# Mutating a nanobody against a phage head closure protein

The target, a phage head closure protein from Chitinibacteraceae: MNPAKMKDKINIQQRTSQKNSYGESTEVWVGVAVVWAEVHSLRGFERTESYLADARAGWRVVIRTRPGITSAMRVVTRGMILEIKSALPIGATAFTELICEANA

The starting binder, a nanobody (VHH): QVQLQESGGGLVQPGGSLRLSCAASGDISDIAIMGWYRQSPGKQRELVATINSEGNTYHVYSVKGRFTISRENAKNAWYLQMNSLKPEDTGVYYCHANSWTSPESWGQGTQVTVSS

Structure prediction before any mutation:
């Protein structure tokens, strides 16, 4: 992984339920980490090795490995909301690959 | 650069309480996420709780209902109230800040020991 490719600062978030002042449950997304990442689309030629996605655009997001990041979270970057579908270490042990789908 | 200083750790019996404090100084503008992590003996550092600039909080499942993160904007500080402490909560607790404009910052850590 080349650190110069990490040109996007992303917000990784977890959904939580919180009560408002009236006791009503609301869902909010709370930041877990703001980190530098490599972000690029998997459409077209870059999807040949991964799952055949017939869904919305796939995105690959690479971060330095850190505690607390799970596939239940989402990434917010470039005005997009990207749902994390997998979070796996890549060949260099220092990095984690997040395979994501953009919301429609 | 953001500098972080923890305090409030110590030795406590199971069922007891502690309150950890973190004070931030330096380039504290644009801190987006404030948090607490911990490292238990023989384990990797793990997330405990975060709070964003709007005051919304996230607690990991193992501490939810027992720990409460909070912040005090006037003092550039955030806190972790730890109630109903268990031996498995033993470890070094680190405060943490993520900023949009500066590198993330870690405190030096404060020891929490829960032992009878």
């Amino acid at each position: 992984m080349n650190p110069a490719k990490m040109k996007d600062k992303i917000n990784i978030q977890q959904r939580t339920s919180q009560k408002n002042s009236y006791g009503e449950s609301t869902e909010v997304w709370v930041g877990v980490a703001v980190v530098w990442a490599e972000v690029h689309s998997l459409r077209g030629f870059e999807r040949t090795e991964s799952y055949l996605a017939d869904a919305r655009a796939g995105w690959r997001v690479v971060i330095r490995t850190r505690p607390g990041i799970t596939s239940a979270m989402r990434v917010v970057t470039r005005g997009m909301i990207l749902e994390i579908k997998s979070a796996l270490p890549i060949g260099a042990t220092a990095f984690t690959e997040l395979i994501c789908e953009a919301n429609a | 650069q953001v500098q972080l200083q923890e305090s409030g750790g110590g030795l406590v019996q199971p069922g007891g309480s502690l309150r950890l404090s973190c004070a931030a100084s330096g380039d504290i503008s644009d801190i987006a996420i404030m948090g607490w992590y911990r490292q238990s003996p023989g384990k990797q550092r793990e997330l405990v709780a975060t709070i964003n600039s709007e005051g919304n909080t996230y607690h990991v499942y193992s501490v939810k209902g027992r720990f409460t993160i909070s912040r005090e904007n006037a003092k550039n500080a955030w806190y972790l109230q730890m109630n109903s402490l268990k031996p498995e909560d033993t470890g070094v607790y680190y405060c943490h800040a993520n900023s949009w404009t500066s590198p993330e910052s870690w405190g030096q850590g404060t020891q929490v020991t829960v032992s009878s």

The site spans the target's strand residues Lys9, Asn11, Gln14 to Gln18 and Val28 to Val35, and its loop residues Arg66, Pro67, Gly68 and Met73. The nanobody meets it with all three CDR loops and part of its framework. Numbering is sequential along each chain, not by an antibody scheme.

All structures and binding effects here are computed, not measured. Each mutant is made from the current lead, initially the starting binder, and compared with it.

## Trp100→Phe

Q: Does Trp100→Phe in CDR3 help or harm predicted binding?

A: It harms it. Phenylalanine keeps the backbone hydrogen bond to the target's Lys9 and still lies against Asn11 and Val34, but loses tryptophan's packing on Lys9. The smaller ring probably covers too little of this patch.

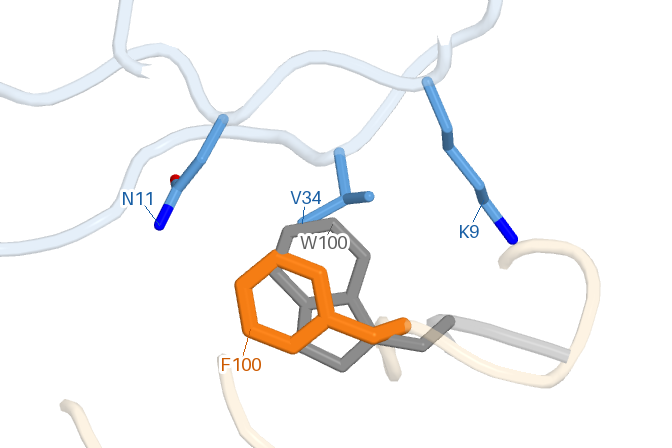
Trp100→Phe beside target Lys9, Asn11 and Val34, with the old side chain gray, the new one orange and target residues blue. Here and below, any dashes link polar atoms that lie close in one sampled model; the text goes by what most predictions agree on, which may be fewer bonds.

## Ile33→Val

Q: After Ile33→Val in CDR1, is the nanobody expected to bind more or less avidly?

A: Much less avidly, it seems. Isoleucine rests along the target strand from Gly31 to Val34, while the mutant has no reliable modelled pose. Valine is only one carbon smaller, which suggests that this largely nonpolar stretch needs a close fit.

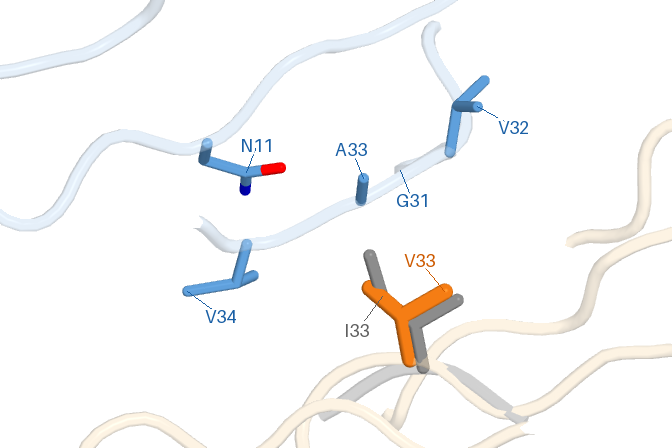
Ile33→Val with target Asn11 and Gly31 to Val34.

## Glu104→Leu

Q: Would Glu104→Leu in CDR3 likely compromise the hold on the target?

A: Yes, the predicted hold weakens severely. Glutamate forms a salt bridge with the target's Arg66, which uncharged leucine cannot do. No convincing complex emerges, plausibly because that pairing helps anchor the binder.

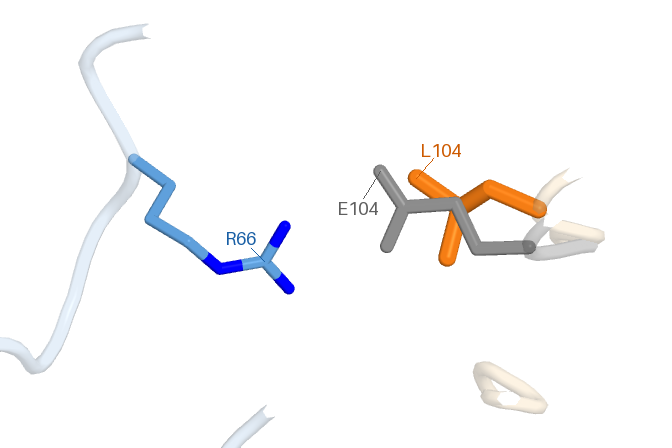
Glu104→Leu, with the mutant laid onto the earlier pose beside target Arg66.

## Tyr58→Arg

Q: Is Tyr58→Arg in CDR2 predicted to help or harm binding?

A: To harm it greatly. Tyrosine sits against the target's Gln14, Thr16, Val30 and Val32, whereas the mutant's placement is uncertain. A flexible, charged chain is probably a poor substitute for a ring fitted beside two valines.

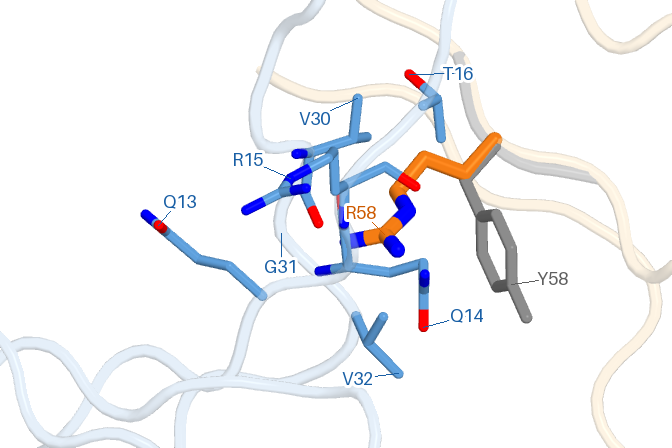
Tyr58→Arg, with the mutant laid onto the earlier pose near target Gln14, Thr16, Val30 and Val32.

## Ser99→Ile

Q: With Ser99→Ile in CDR3, does modelled binding become more or less avid?

A: Far less avid. Serine's only contact is a backbone hydrogen bond to the target's Lys9, yet the mutant finds no dependable pose. The contacts don't explain this, though a bulkier side chain may disturb the loop's shape.

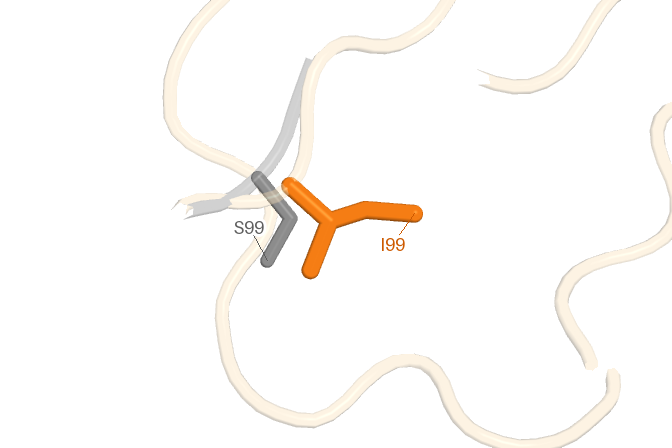
Ser99→Ile, with no target residue close enough to be drawn.

## Ile33→Leu

Q: Is Ile33→Leu in CDR1 likely to loosen the binder's grip?

A: Yes, a looser grip is predicted. Leucine keeps isoleucine's contacts with the target's Gly31, Val32 and Ala33 but misses Val34. The two side chains are isomers, so the position of the branch appears to matter as well as size.

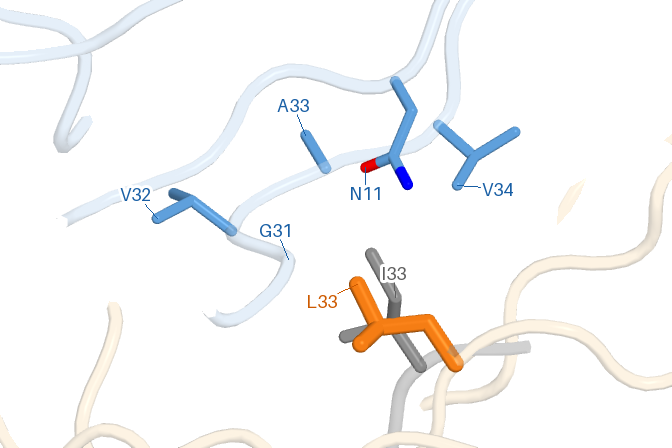
Ile33→Leu with target Asn11 and Gly31 to Val34.

## Tyr58→Trp

Q: Does Tyr58→Trp in CDR2 help or harm computed binding?

A: It harms it badly. Tyrosine's fit against the target's Gln14, Thr16, Val30 and Val32 gives way to a complex that cannot be modelled with confidence. Since tryptophan is aromatic too, the site seems to prefer tyrosine's particular outline.

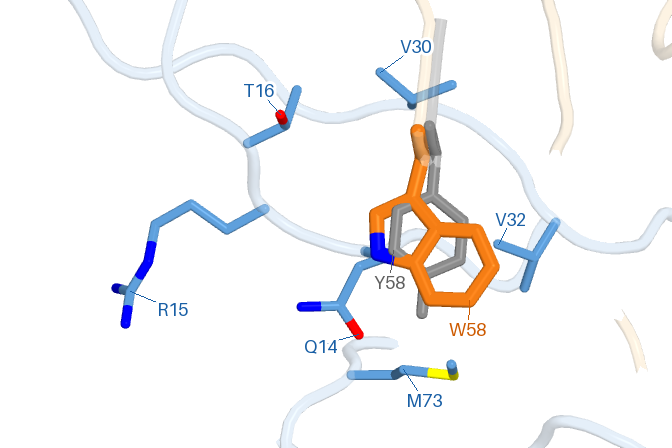
Tyr58→Trp among target Gln14, Thr16, Val30, Val32 and Met73.

## Thr57→Ser

Q: After Thr57→Ser in CDR2, is predicted binding more or less avid?

A: More avid, and this mutant becomes the current lead. Threonine makes a backbone hydrogen bond to the target's Gln18, while serine only grazes Thr16 and Val30. The contacts don't account for the gain; perhaps shedding a methyl group lets the loop settle more easily.

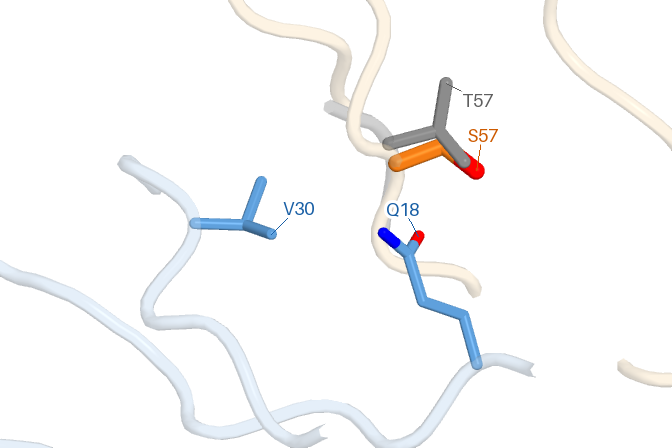
Thr57→Ser near target Gln18 and Val30.

## Ser99→Tyr

Q: Would Ser99→Tyr in CDR3 likely compromise the binder's hold?

A: Yes, heavily, according to the prediction. The backbone hydrogen bond to the target's Lys9 survives, but the binder's neighboring Trp100 comes away from target Asn11 and Val34. As with isoleucine, added bulk may distort the loop, in this case at a neighbor's expense.

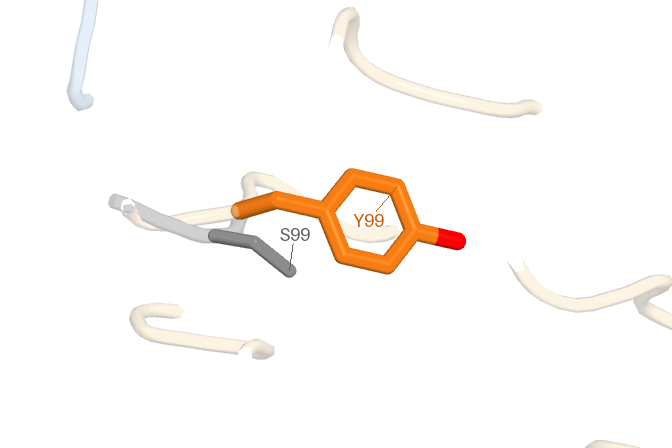
Ser99→Tyr, with no target residue near enough to be shown.

## Thr50→Lys

Q: Is Thr50→Lys in CDR2 expected to help or harm binding?

A: To harm it considerably. In the current lead, threonine hydrogen-bonds to the backbone of the target's Gly31 and leans on Val32. Lysine yields no trustworthy pose, probably because a long, charged side chain is hard to bury against this strand.

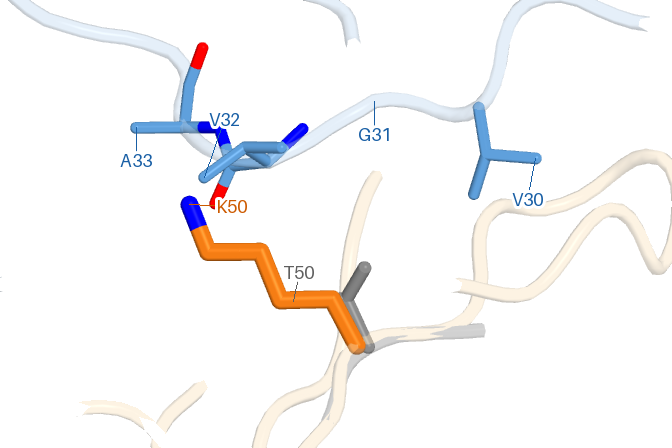
Thr50→Lys, with the mutant laid onto the earlier pose beside target Val30 to Ala33.

## Ile33→Tyr

Q: Does Ile33→Tyr in CDR1 make predicted binding more or less avid?

A: Much less avid. Isoleucine's packing along the target's Gly31 to Val34 is replaced by no well-defined arrangement, and the ring may simply be too large. Smaller, differently branched and larger side chains all fall short here, pointing to a shape-specific fit.

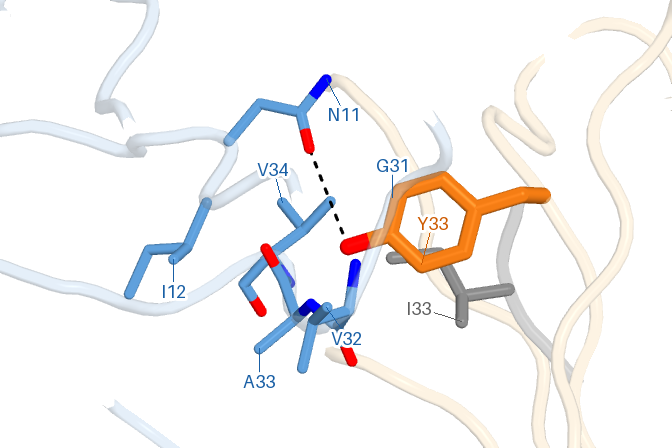
Ile33→Tyr with target Asn11, Ile12 and Gly31 to Val34.

## Thr50→Ile

Q: Would Thr50→Ile in CDR2 likely weaken the hold on the target?

A: Unlikely; the hold is predicted to tighten, and this mutant, which retains Ser57, becomes the current lead. Isoleucine gives up threonine's hydrogen bond to the target's Gly31, keeps the contact with Val32 and adds Val30. Unlike lysine, it offers a compact, nonpolar surface that probably suits these valines.

Other contacts shift too and may contribute. The binder's Arg45 now meets target Pro67, its Ser57 backbone hydrogen-bonds to Thr16, and its His96 hydrogen-bonds to Arg66. Meanwhile, binder Ile33, Leu47 and Tyr58 lose touch with target Val34, Gly68 and Val30, respectively.

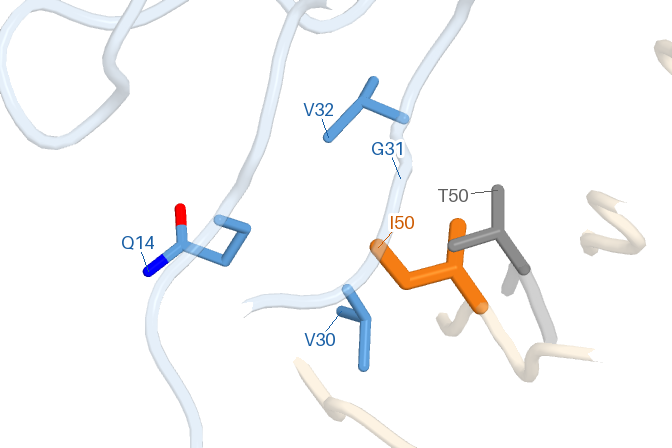
Thr50→Ile beside target Gln14, Val30, Gly31 and Val32.

## Glu104→Asp

Q: Does Glu104→Asp in CDR3 help or harm modelled binding?

A: It does serious harm. Glutamate now lies against the target's Val35 and Arg66 while keeping its salt bridge to the arginine. Aspartate has the same charge but is one carbon shorter, and gives no credible pose, so reach probably matters alongside charge.

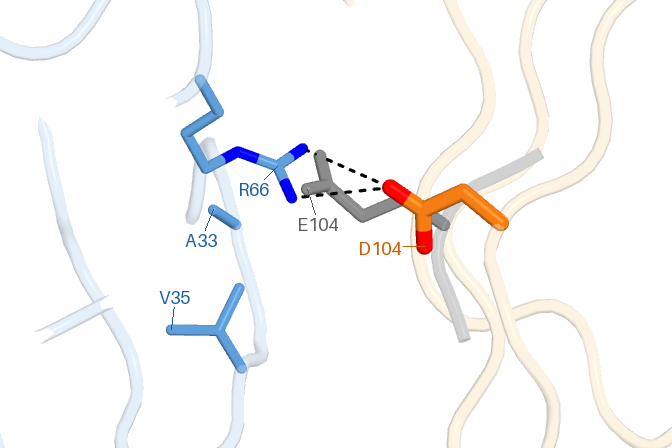
Glu104→Asp near target Ala33, Val35 and Arg66.

## Asn52→Arg

Q: After Asn52→Arg in CDR2, should we expect more or less avid binding?

A: Far less avid, the prediction says. Asparagine only brushes the target's Trp29 and Val30, yet with arginine the docking becomes unreliable. So light a contact explains little, although there may be no room for a long, charged replacement.

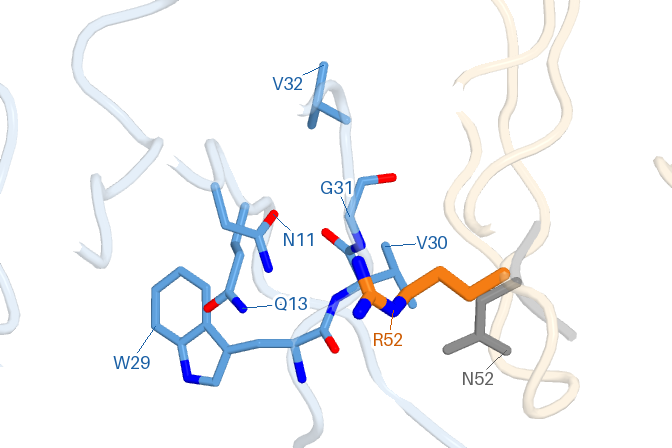
Asn52→Arg, with the mutant laid onto the earlier pose near target Asn11, Gln13 and Trp29 to Val32.

## Glu104→Ala

Q: Would Glu104→Ala in CDR3 likely compromise the binder's grip?

A: Yes, a large loss is predicted. Glutamate's salt bridge to the target's Arg66 and its packing on Val35 disappear, alanine makes no lasting contact, and the binder adopts a different pose. Together with leucine and aspartate, this suggests that the position needs both length and negative charge.

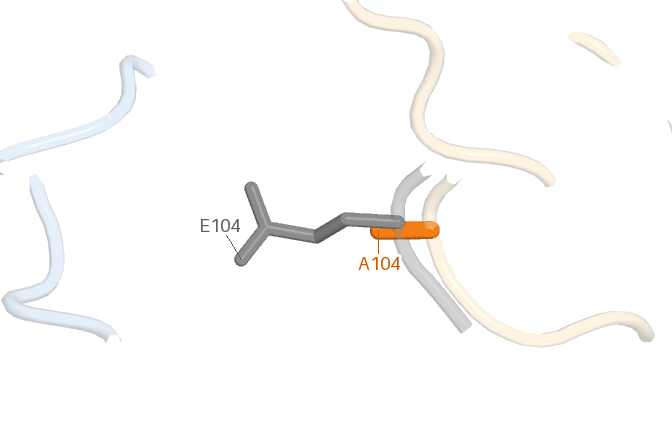
Glu104→Ala, with the old binder laid onto the new pose and no target residue close enough to be drawn.

## Asn98→Asp

Q: Is Asn98→Asp in CDR3 predicted to help or harm binding?

A: To harm it. Aspartate keeps asparagine's packing on the target's Ala33 and Val34 and the hydrogen bond to Val34's backbone, and it adds a salt bridge to Arg66. Binder Ile33 also regains target Val34, and binder Ser99 regains its backbone bond to Lys9.

However, binder Ile50 loses target Val30, Ser57 loses its bond to Thr16, and Trp106 leaves Pro67. These losses, or the cost of burying another charge, may outweigh the new salt bridge.

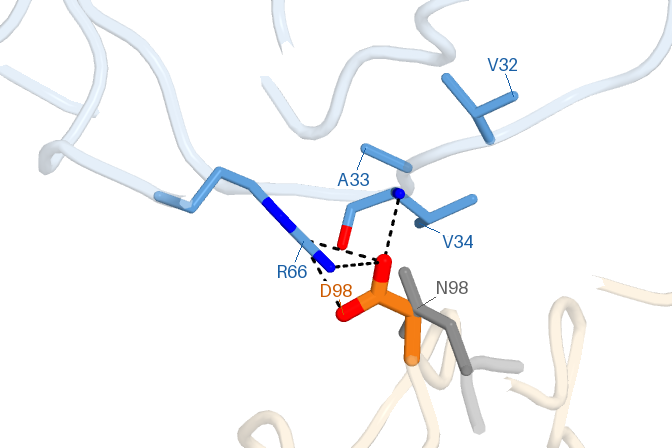
Asn98→Asp with target Val32, Ala33, Val34 and Arg66.

## The final design

The best design overall is Thr57→Ser/Thr50→Ile, with a confidently modelled interface and far better predicted binding than the starting nanobody.

Its sequence: QVQLQESGGGLVQPGGSLRLSCAASGDISDIAIMGWYRQSPGKQRELVAIINSEGNSYHVYSVKGRFTISRENAKNAWYLQMNSLKPEDTGVYYCHANSWTSPESWGQGTQVTVSS

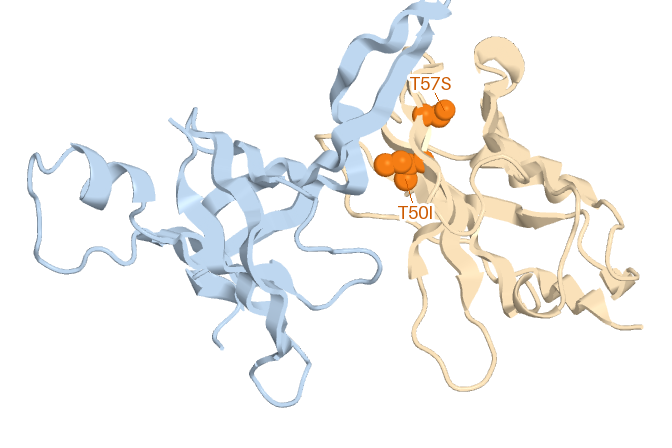
The whole final complex, with the target pale blue, the binder pale orange and the side chains that differ from the start as orange spheres.

## What this target wants from a binder

The predictions favor closely fitted side chains along the target's Val30 to Val34 strand: isoleucine at binder positions 33 and 50, and neutral asparagine at 98, bonding to the target backbone. On either side, they favor Tyr58 against the target's Gln14 and Thr16, and the broad ring of Trp100 against Lys9 and Val34.

At the target's Arg66, they favor the charge and reach of binder Glu104. The binder's Tyr37 and His96 also hydrogen-bond to this arginine, while Tyr37, Arg45 and Trp106 pack on target Pro67, though none of these is tested by mutation. Small serines are preferred at binder positions 57 and 99, where contact is through the backbone if at all.

The predictions disfavor long, positive side chains at binder positions 50, 52 and 58, bulk at 99 and a negative charge at 98. Even conservative swaps at 33, 58, 100 and 104 fare worse. Fit appears to matter more than any added polar contact, since both retained mutations give up a hydrogen bond, while the one that adds a salt bridge lowers predicted binding.